# Mutating a nanobody against YgiN

The target is the quinol monooxygenase YgiN from Actinomycetes.

Target sequence: MPEVNVVAVIKAREGKGDELATALTGLANATHGEGGCIHYSLHRGLQDADTFVTVEKWGSQQDLEGHMAAPHMQAAISQFQSLLAGAPTIIPLGAISLDDAEKGIF

Starting nanobody, numbered sequentially along the chain: QVQLQESGGGLVQPGGSLRLSCAASGFTIRLFVMGWFRQAPGKEREFVAASNPSDGSTNYADSVKGRFTISTDNAKNTVYLQMNSLNSGDTAVYYCAASLFRTEGPLDRAFVNYWGQGTQVTVSS

The predicted pose of the binder on its target:
């Protein structure tokens, strides 16, 4: 069962950037409690403060599926409906091996 | 409380048509990838169709392309599946699906956040 990396791009509705940041922070903090979560970091755009990006690593596809069904994810989805400009873009990824194992992985 | 309620299933002769509806409550479909899956007895649940809310684009399983059309009505918070030229291979329980998370291509069942209870479609002579 290979690890799964994920990048998500999340856009706030105009005027909702700070509220979305708070909601995404709560989701991230709850997500760190999941046993299958190897990495989950949250980033805000330097040029566009309404853009957020998560960078994620999950122990398996099943762990990612468990995350999608988790109670804190369900609560976040309810919050997001008034905050998002549109549906987040989710990009599941497999790592490509690189020579430098420290700089080439997260 | 989130609910997806399918309707419009039933018995139909080969070559016939059915229109499935899925009324959503507890969330707005405009932010979600809405889709349909189906499951025949003894088989895995398989992707049928999806509609991407950002650009209105659609994606279909090869087995239904040109015969099935997915559409949405945001005002009624409802997604539809128009099924034409039905054959016996289309007999299955059809499930409405909603995902906040969009990817390229078919809707991946692993990203589905909400499922309906299903509606039976039976194609028999």
């Amino acid at each position: 069962m290979p690890e799964v990396n994920v990048v998500a791009v999340i856009k706030a509705r105009e005027g909702k950037g700070d509220e979305l940041a708070t909601a995404l922070t709560g989701l991230a903090n709850a997500t760190h409690g999941e046993g299958g979560c190897i990495h989950y970091s949250l980033h805000r755009g330097l040029q566009d403060a309404d853009t957020f990006v998560t960078v994620e690593k999950w122990g398996s596809q099943q762990d990612l599926e468990g995350h999608m069904a988790a109670p804190h994810m369900q609560a976040a989805i309810s919050q997001f409906q008034s905050l998002l400009a549109g549906a987040p873009t989710i990009i599941p990824l497999g790592a490509i091996s690189l020579d430098d194992a420290e700089k080439g992985i997260f | 409380q989130v609910q997806l309620q399918e309707s419009g299933g039933g018995l139909v002769q080969p070559g016939g048509s059915l229109r499935l509806s899925c009324a959503a409550s507890g969330f707005t479909i405009r932010l979600f990838v809405m889709g349909w899956f189906r499951q025949a007895p003894g088989k895995e649940r398989e992707f049928v169709a999806a509609s991407n809310p950002s650009d209105g684009s659609t994606n279909y399983a090869d087995s239904v392309k040109g015969r099935f059309t997915i559409s949405t009505d945001n005002a009624k918070n409802t997604v539809y599946l128009q099924m034409n030229s039905l054959n016996s291979g289309d007999t299955a329980v059809y499930y409405c699906a909603a995902s906040l998370f969009r990817t390229e291509g078919p809707l991946d069942r692993a990203f589905v956040n909400y499922w309906g209870q299903g509606t039976q479609v039976t194609v028999s002579s």

Nothing here has been measured: structures and binding effects alike are computed predictions.

## A110->S

The predicted outcome of A110->S is no real change in binding. In the binder's CDR3, A110 rests against the target's helical E65. Serine keeps that contact and adds a hydrogen bond to target Q61, which may only replace bonds to water. The starting design remains the incumbent.

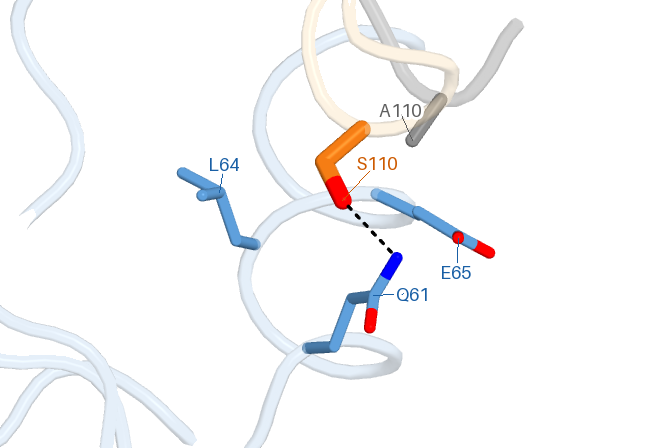
A110->S beside target Q61, L64 and E65, with the old side chain gray, the new one orange and target residues blue. Each close-up shows one of several predicted models, with close polar atoms joined by dashes; the text follows the consensus of the predictions, so the two can differ.

## R30->N

R30->N, in CDR1, leaves predicted affinity as it is. The binder's R30 sits near another positive charge, target R13. Asparagine removes that pairing but finds no lasting contact, so relieving the repulsion apparently isn't enough. We keep the incumbent.

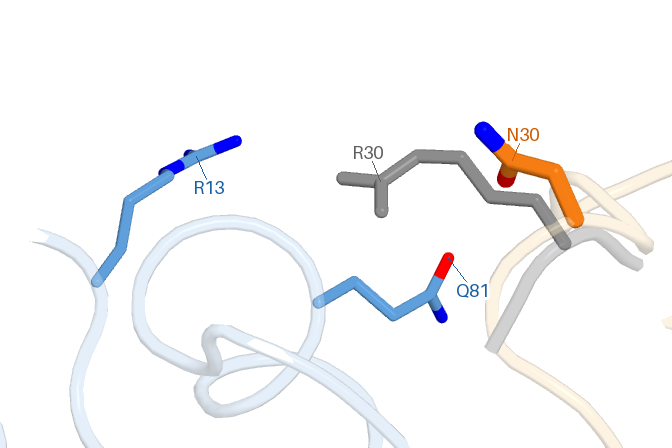
R30->N with target R13 and Q81.

## F101->Y

For the F101->Y variant, we'd expect weaker binding than the incumbent's. The binder's F101, in CDR3, lies against target M68, M73 and I90, a hydrophobic patch where helix meets strand. With tyrosine, the binder can't be placed reliably, perhaps because burying a hydroxyl there is costly. Phenylalanine stays.

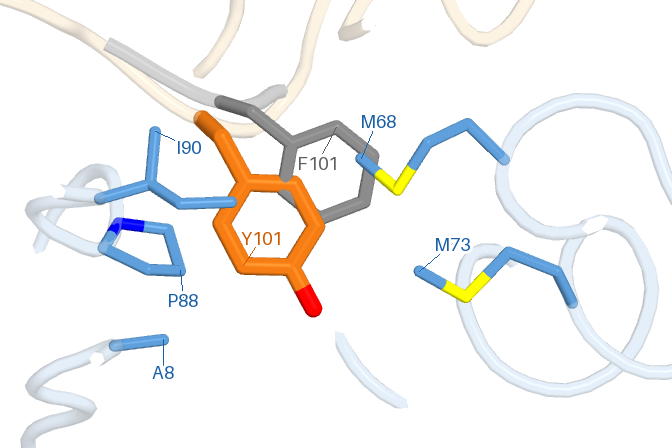
F101->Y among target M68, M73, P88 and I90.

## L100->Q

Bearing L100->Q, the binder is predicted to bind with unchanged strength. Its CDR3 leucine nestles against target I77, L84 and P88, whereas glutamine only grazes M68, I77, P88 and I90. The pose shifts and binder F101 picks up target A87, which may compensate. The incumbent stands.

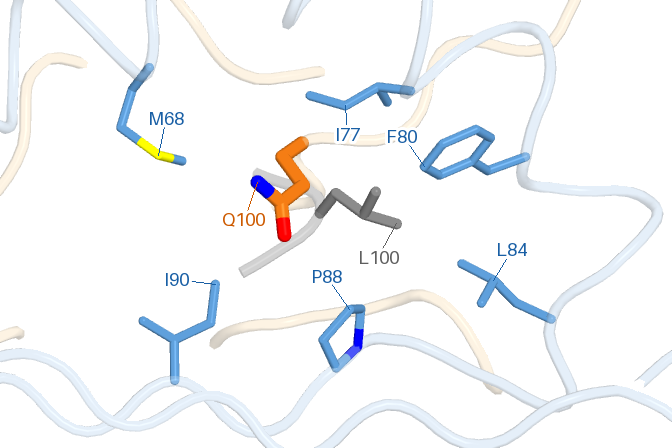
L100->Q with target M68, I77, L84, P88 and I90.

## F101->E and R102->G

The computed outcome of F101->E with R102->G is a large loss of binding, with no dependable pose. The binder's R102 pairs its backbone with target P88 and I90, and also hydrogen-bonds to T89 and the A87 backbone. Glycine could loosen that pairing, while glutamate offers a charge to F101's hydrophobic patch. Either could be responsible, and neither is kept.

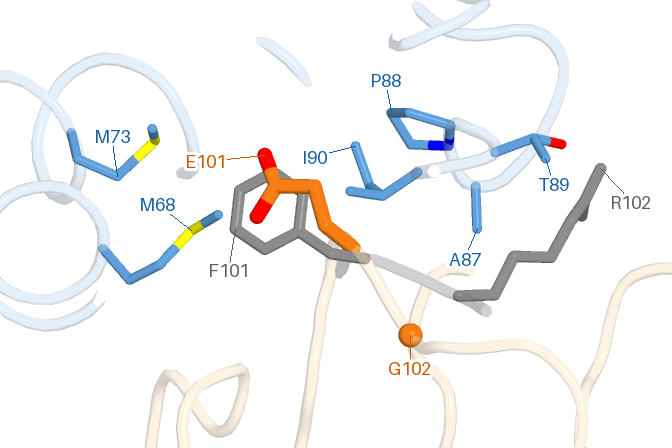
F101->E and R102->G, laid onto the incumbent's pose, with target M68, M73 and A87 through I90.

## L31->T and R109->E

Together, L31->T and R109->E leave modelled affinity about where it was. In CDR1, L31 leans on target Q81 and G86; the smaller, more polar threonine meets target A69 instead, in a shifted pose. CDR3 position 109 makes no stable contact with either charge. The shift makes the individual effects hard to read, and we take neither mutation forward.

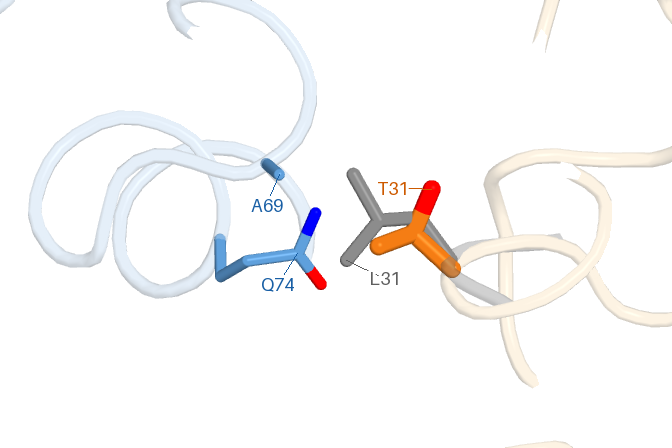
L31->T with target A69 and Q74, the old binder laid onto the new pose.

## D108->L

For D108->L, we'd expect stronger binding than the incumbent's. Neither aspartate nor leucine at this CDR3 position holds a contact with the target, so the contacts don't explain the gain. An effect on the loop's shape or charge is possible. This variant becomes the incumbent.

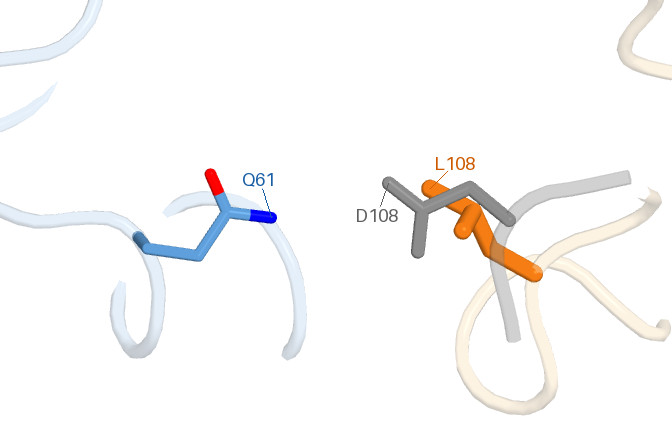
D108->L near target Q61.

## T103->L and F111->R

With T103->L and F111->R in CDR3, the binder is predicted to bind less strongly, and its placement becomes uncertain. In the incumbent, T103 touches target I90, and F111 covers target L64 and M68. Arginine may suit that greasy surface poorly, or leucine may crowd the strand; this variant can't distinguish the two. Both are dropped.

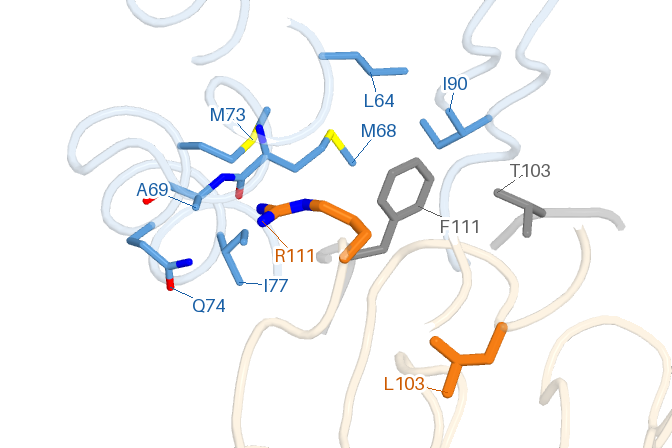
F111->R and T103->L, laid onto the incumbent's pose, with target L64, M68, M73 and I90.

## L31->F

The predicted outcome of L31->F is a loss of binding. The binder's leucine fits against target Q81 and G86, where a helix runs into a loop, but phenylalanine yields no trustworthy pose. The rigid ring is plausibly the wrong shape for this spot. The incumbent is unchanged.

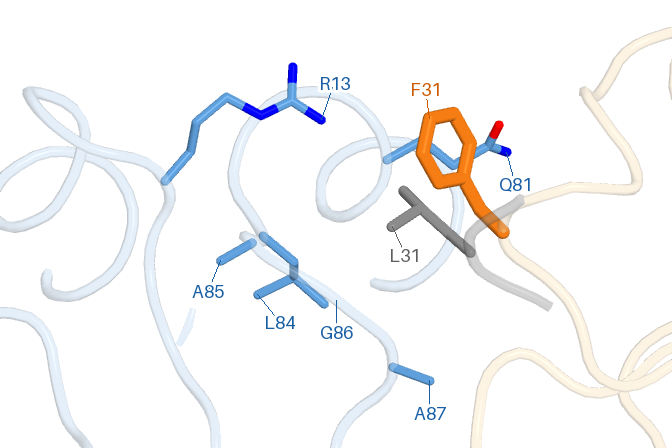
L31->F with target Q81, L84, G86 and A87.

## R30->Q and F101->Y

R30->Q with F101->Y weakens predicted affinity and leaves the pose unresolved. Glutamine removes the charge near target R13, while tyrosine brings a hydroxyl to the ring that now contacts target M68, M73, I77 and I90. Tyrosine is the likelier cause, since it was unfavorable alone and a similar amide at position 30 was neutral. We keep neither.

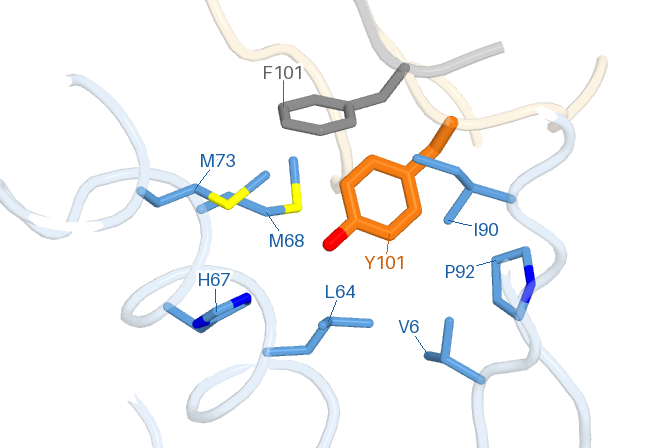
F101->Y with target L64, M68, M73 and I90.

## F27->P

For F27->P, we'd expect far weaker binding than the incumbent's. The binder's F27 only brushes target Q81, yet with proline no convincing pose emerges. This phenylalanine commonly supports CDR1 in nanobodies, so losing the ring and constraining the backbone may distort the loop. F27 stays.

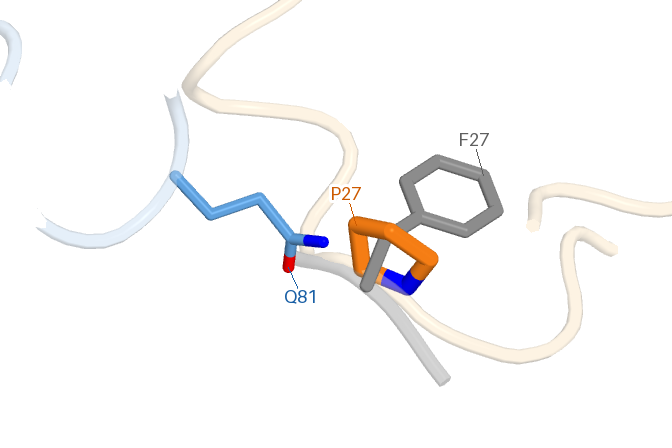
F27->P near target Q81.

## R30->F and L31->I

Carrying R30->F and L31->I, the binder is predicted to bind more strongly. F30 replaces the like-charge pairing with light contact to target R13 and A85. I31 keeps leucine's contacts with target Q81 and G86, adds F80 and L84, and forms a backbone hydrogen bond with A87.

Binder R102 also settles against A87, while F32, L100 and F101 lose contact with target Q81, L84 and I77, respectively. CDR1's closer fit probably outweighs those losses, though we can't yet divide the credit. Both mutations enter the incumbent.

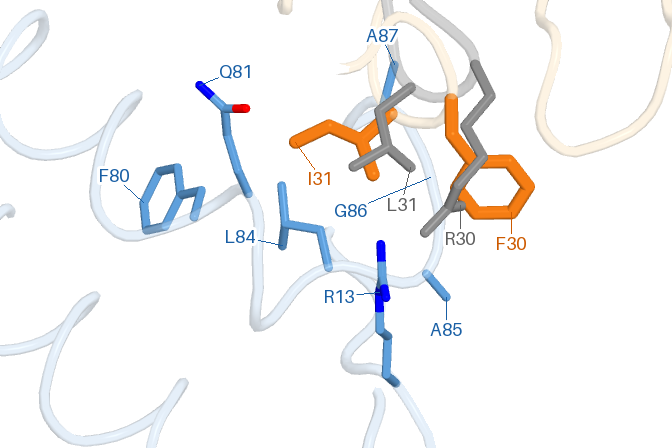
R30->F and L31->I with target R13, F80, Q81 and L84 through A87.

## S99->K

The modelled outcome of S99->K is a loss of binding. Neither residue engages the target from this CDR3 position. Binder F30 gains packing with target R13 and A85, and F101 with P88, but A110 loses E65. The long, charged lysine may disturb the loop indirectly, and we retain serine.

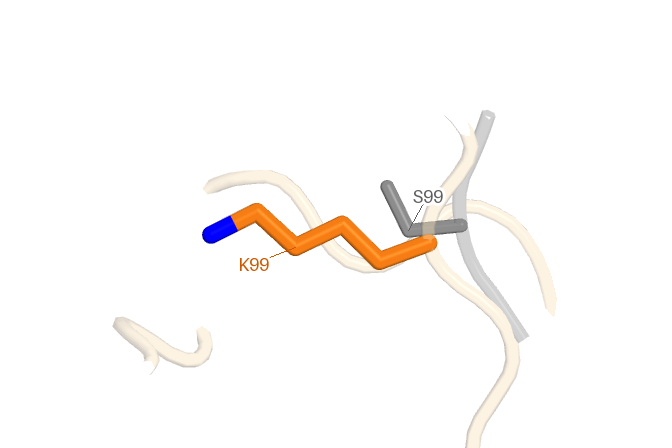
S99->K, with no target residue close enough to draw.

## V112->I

V112->I lowers predicted affinity. This CDR3 position has no persistent target contact before or after. Binder F101 gains target P88 while R102 loses its packing against A87, hinting that the extra carbon nudges the loop, though that hardly settles the cause. Valine stays.

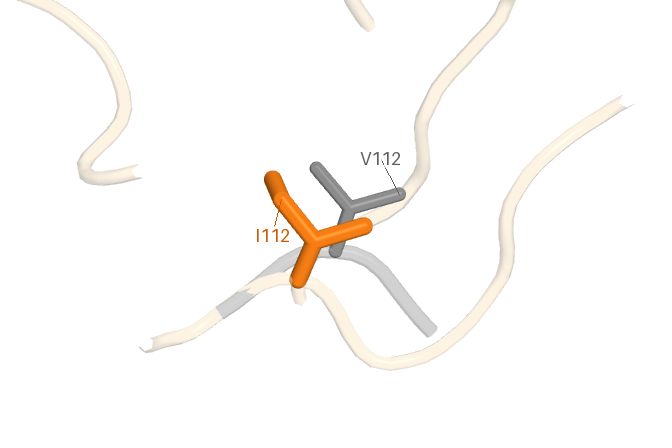
V112->I, with no target residue near enough to show.

## F32->S

For F32->S, we'd expect binding to fall below the incumbent's. The CDR1 ring lies on target I77, whereas serine merely skims A87. Binder F101 takes up I77, but L100 loses target F80 and P88. The ring seems to both cover the helix and brace CDR3, and it is retained.

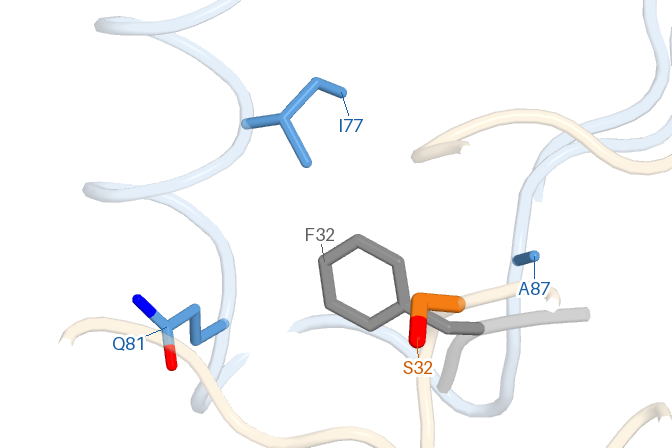
F32->S with target I77, Q81 and A87.

## T103->N

Bearing T103->N, the binder is predicted to bind much less strongly. Both residues make only glancing contact with target I90, and binder R102 loses its packing on A87. That is little to explain so large a drop. Threonine's branched side chain may help hold the neighboring backbone extended against the target strand. We keep it.

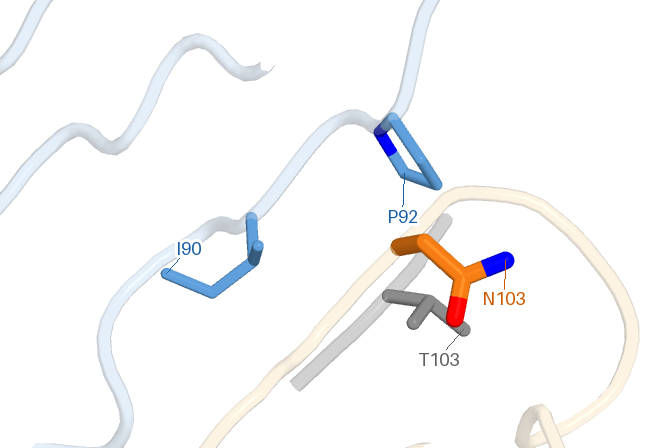
T103->N beside target I90 and P92.

## I31->L

The predicted outcome of reverting with I31->L is a large loss of binding. Isoleucine contacts target F80, Q81, L84 and G86, with its backbone bonded to A87; with leucine, the binder finds no reliable pose. Leucine was accommodated beside binder R30, so the need for isoleucine's shape may depend on having F30 next door. I31 stays.

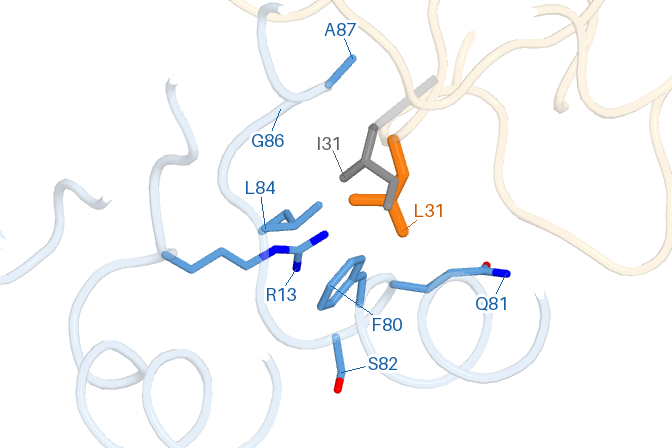
I31->L, laid onto the incumbent's pose, with target F80, Q81, L84, G86 and A87.

## V33->I and N113->P

V33->I with N113->P reduces computed affinity. In CDR1, isoleucine firms up valine's marginal contact with target A87. In CDR3, asparagine brushes target M68, Q74 and I77, but proline reaches only Q74.

Binder F30 gains target A85 and G86, yet I31 loses its backbone bond to A87, L100 loses F80, and F101 loses M73. Those losses probably dominate, whichever mutation causes them. Neither is kept.

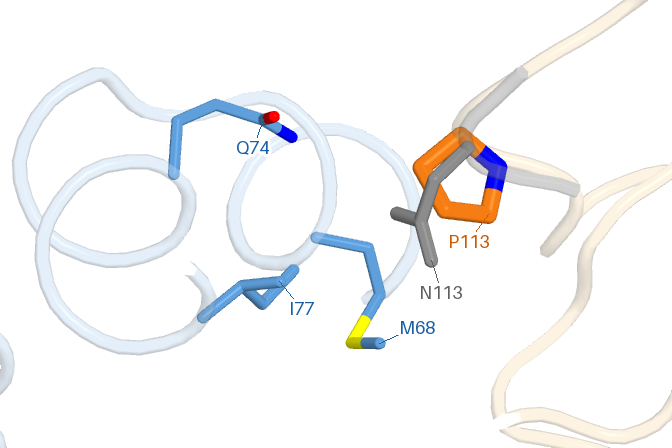
N113->P with target M68, Q74 and I77.

## R109->E

For R109->E alone, we'd expect stronger binding than the incumbent's. Neither side chain has a lasting target contact. Binder F30 packs more firmly on target R13 and A85, while I31 loses G86, but F30 did the same with S99->K, so the contacts leave the gain unexplained. The earlier neutral result included L31->T and a different background. This variant becomes the incumbent.

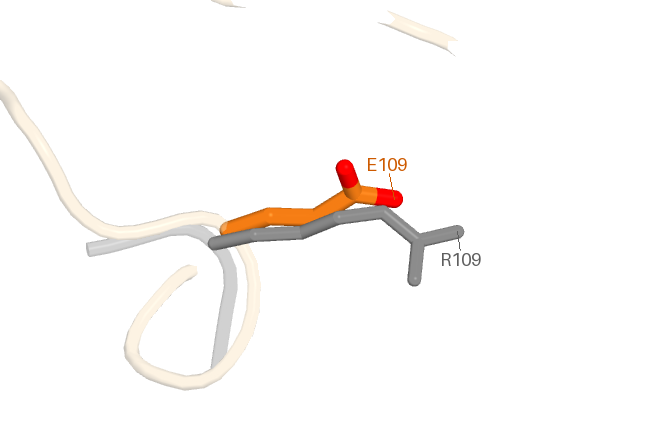
R109->E, with no target residue within drawing range.

## The resulting design

The best design carries R30->F, L31->I, D108->L and R109->E. It has a confidently modelled interface and is predicted to bind far better than the starting nanobody.

Final sequence: QVQLQESGGGLVQPGGSLRLSCAASGFTIFIFVMGWFRQAPGKEREFVAASNPSDGSTNYADSVKGRFTISTDNAKNTVYLQMNSLNSGDTAVYYCAASLFRTEGPLLEAFVNYWGQGTQVTVSS

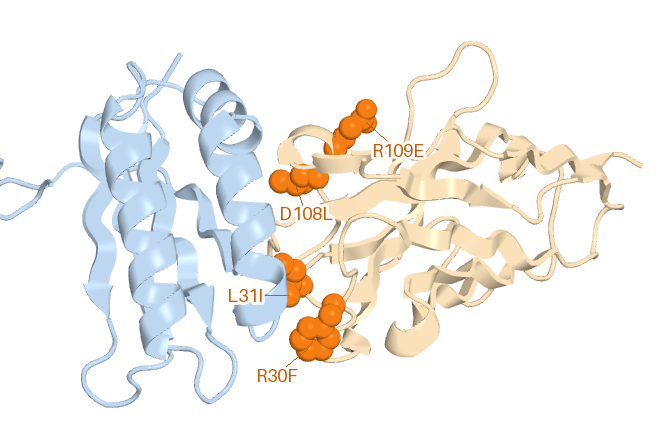
The final complex, with the target pale blue, the binder pale orange and side chains that differ from the start as orange spheres.

## What YgiN wants from a binder

The predictions favor hydrophobic coverage held in place by backbone hydrogen bonds. In CDR1, they favor isoleucine at 31, against target F80, Q81 and L84 and bonded to A87, paired with phenylalanine at 30 against R13 and A85. An aromatic ring at binder position 32 covers target I77, and T28 bonds to Q81.

In CDR3, they favor phenylalanine at 101 on target M68, M73 and I90, with R102's backbone paired to P88 and I90. Binder L100 and F111 extend the nonpolar surface, and Y114 hydrogen-bonds to target Q74. Position 100 tolerates glutamine and 110 tolerates serine, at least in the starting background.

The predictions disfavor tyrosine at binder position 101, serine at 32, asparagine at 103, phenylalanine at 31, and leucine at 31 beside F30. Positions with little or no contact matter too: F27, S99 and V112 fare better than the replacements tried, while leucine at 108 and glutamate at 109 improve predicted binding without any steady contact with the target.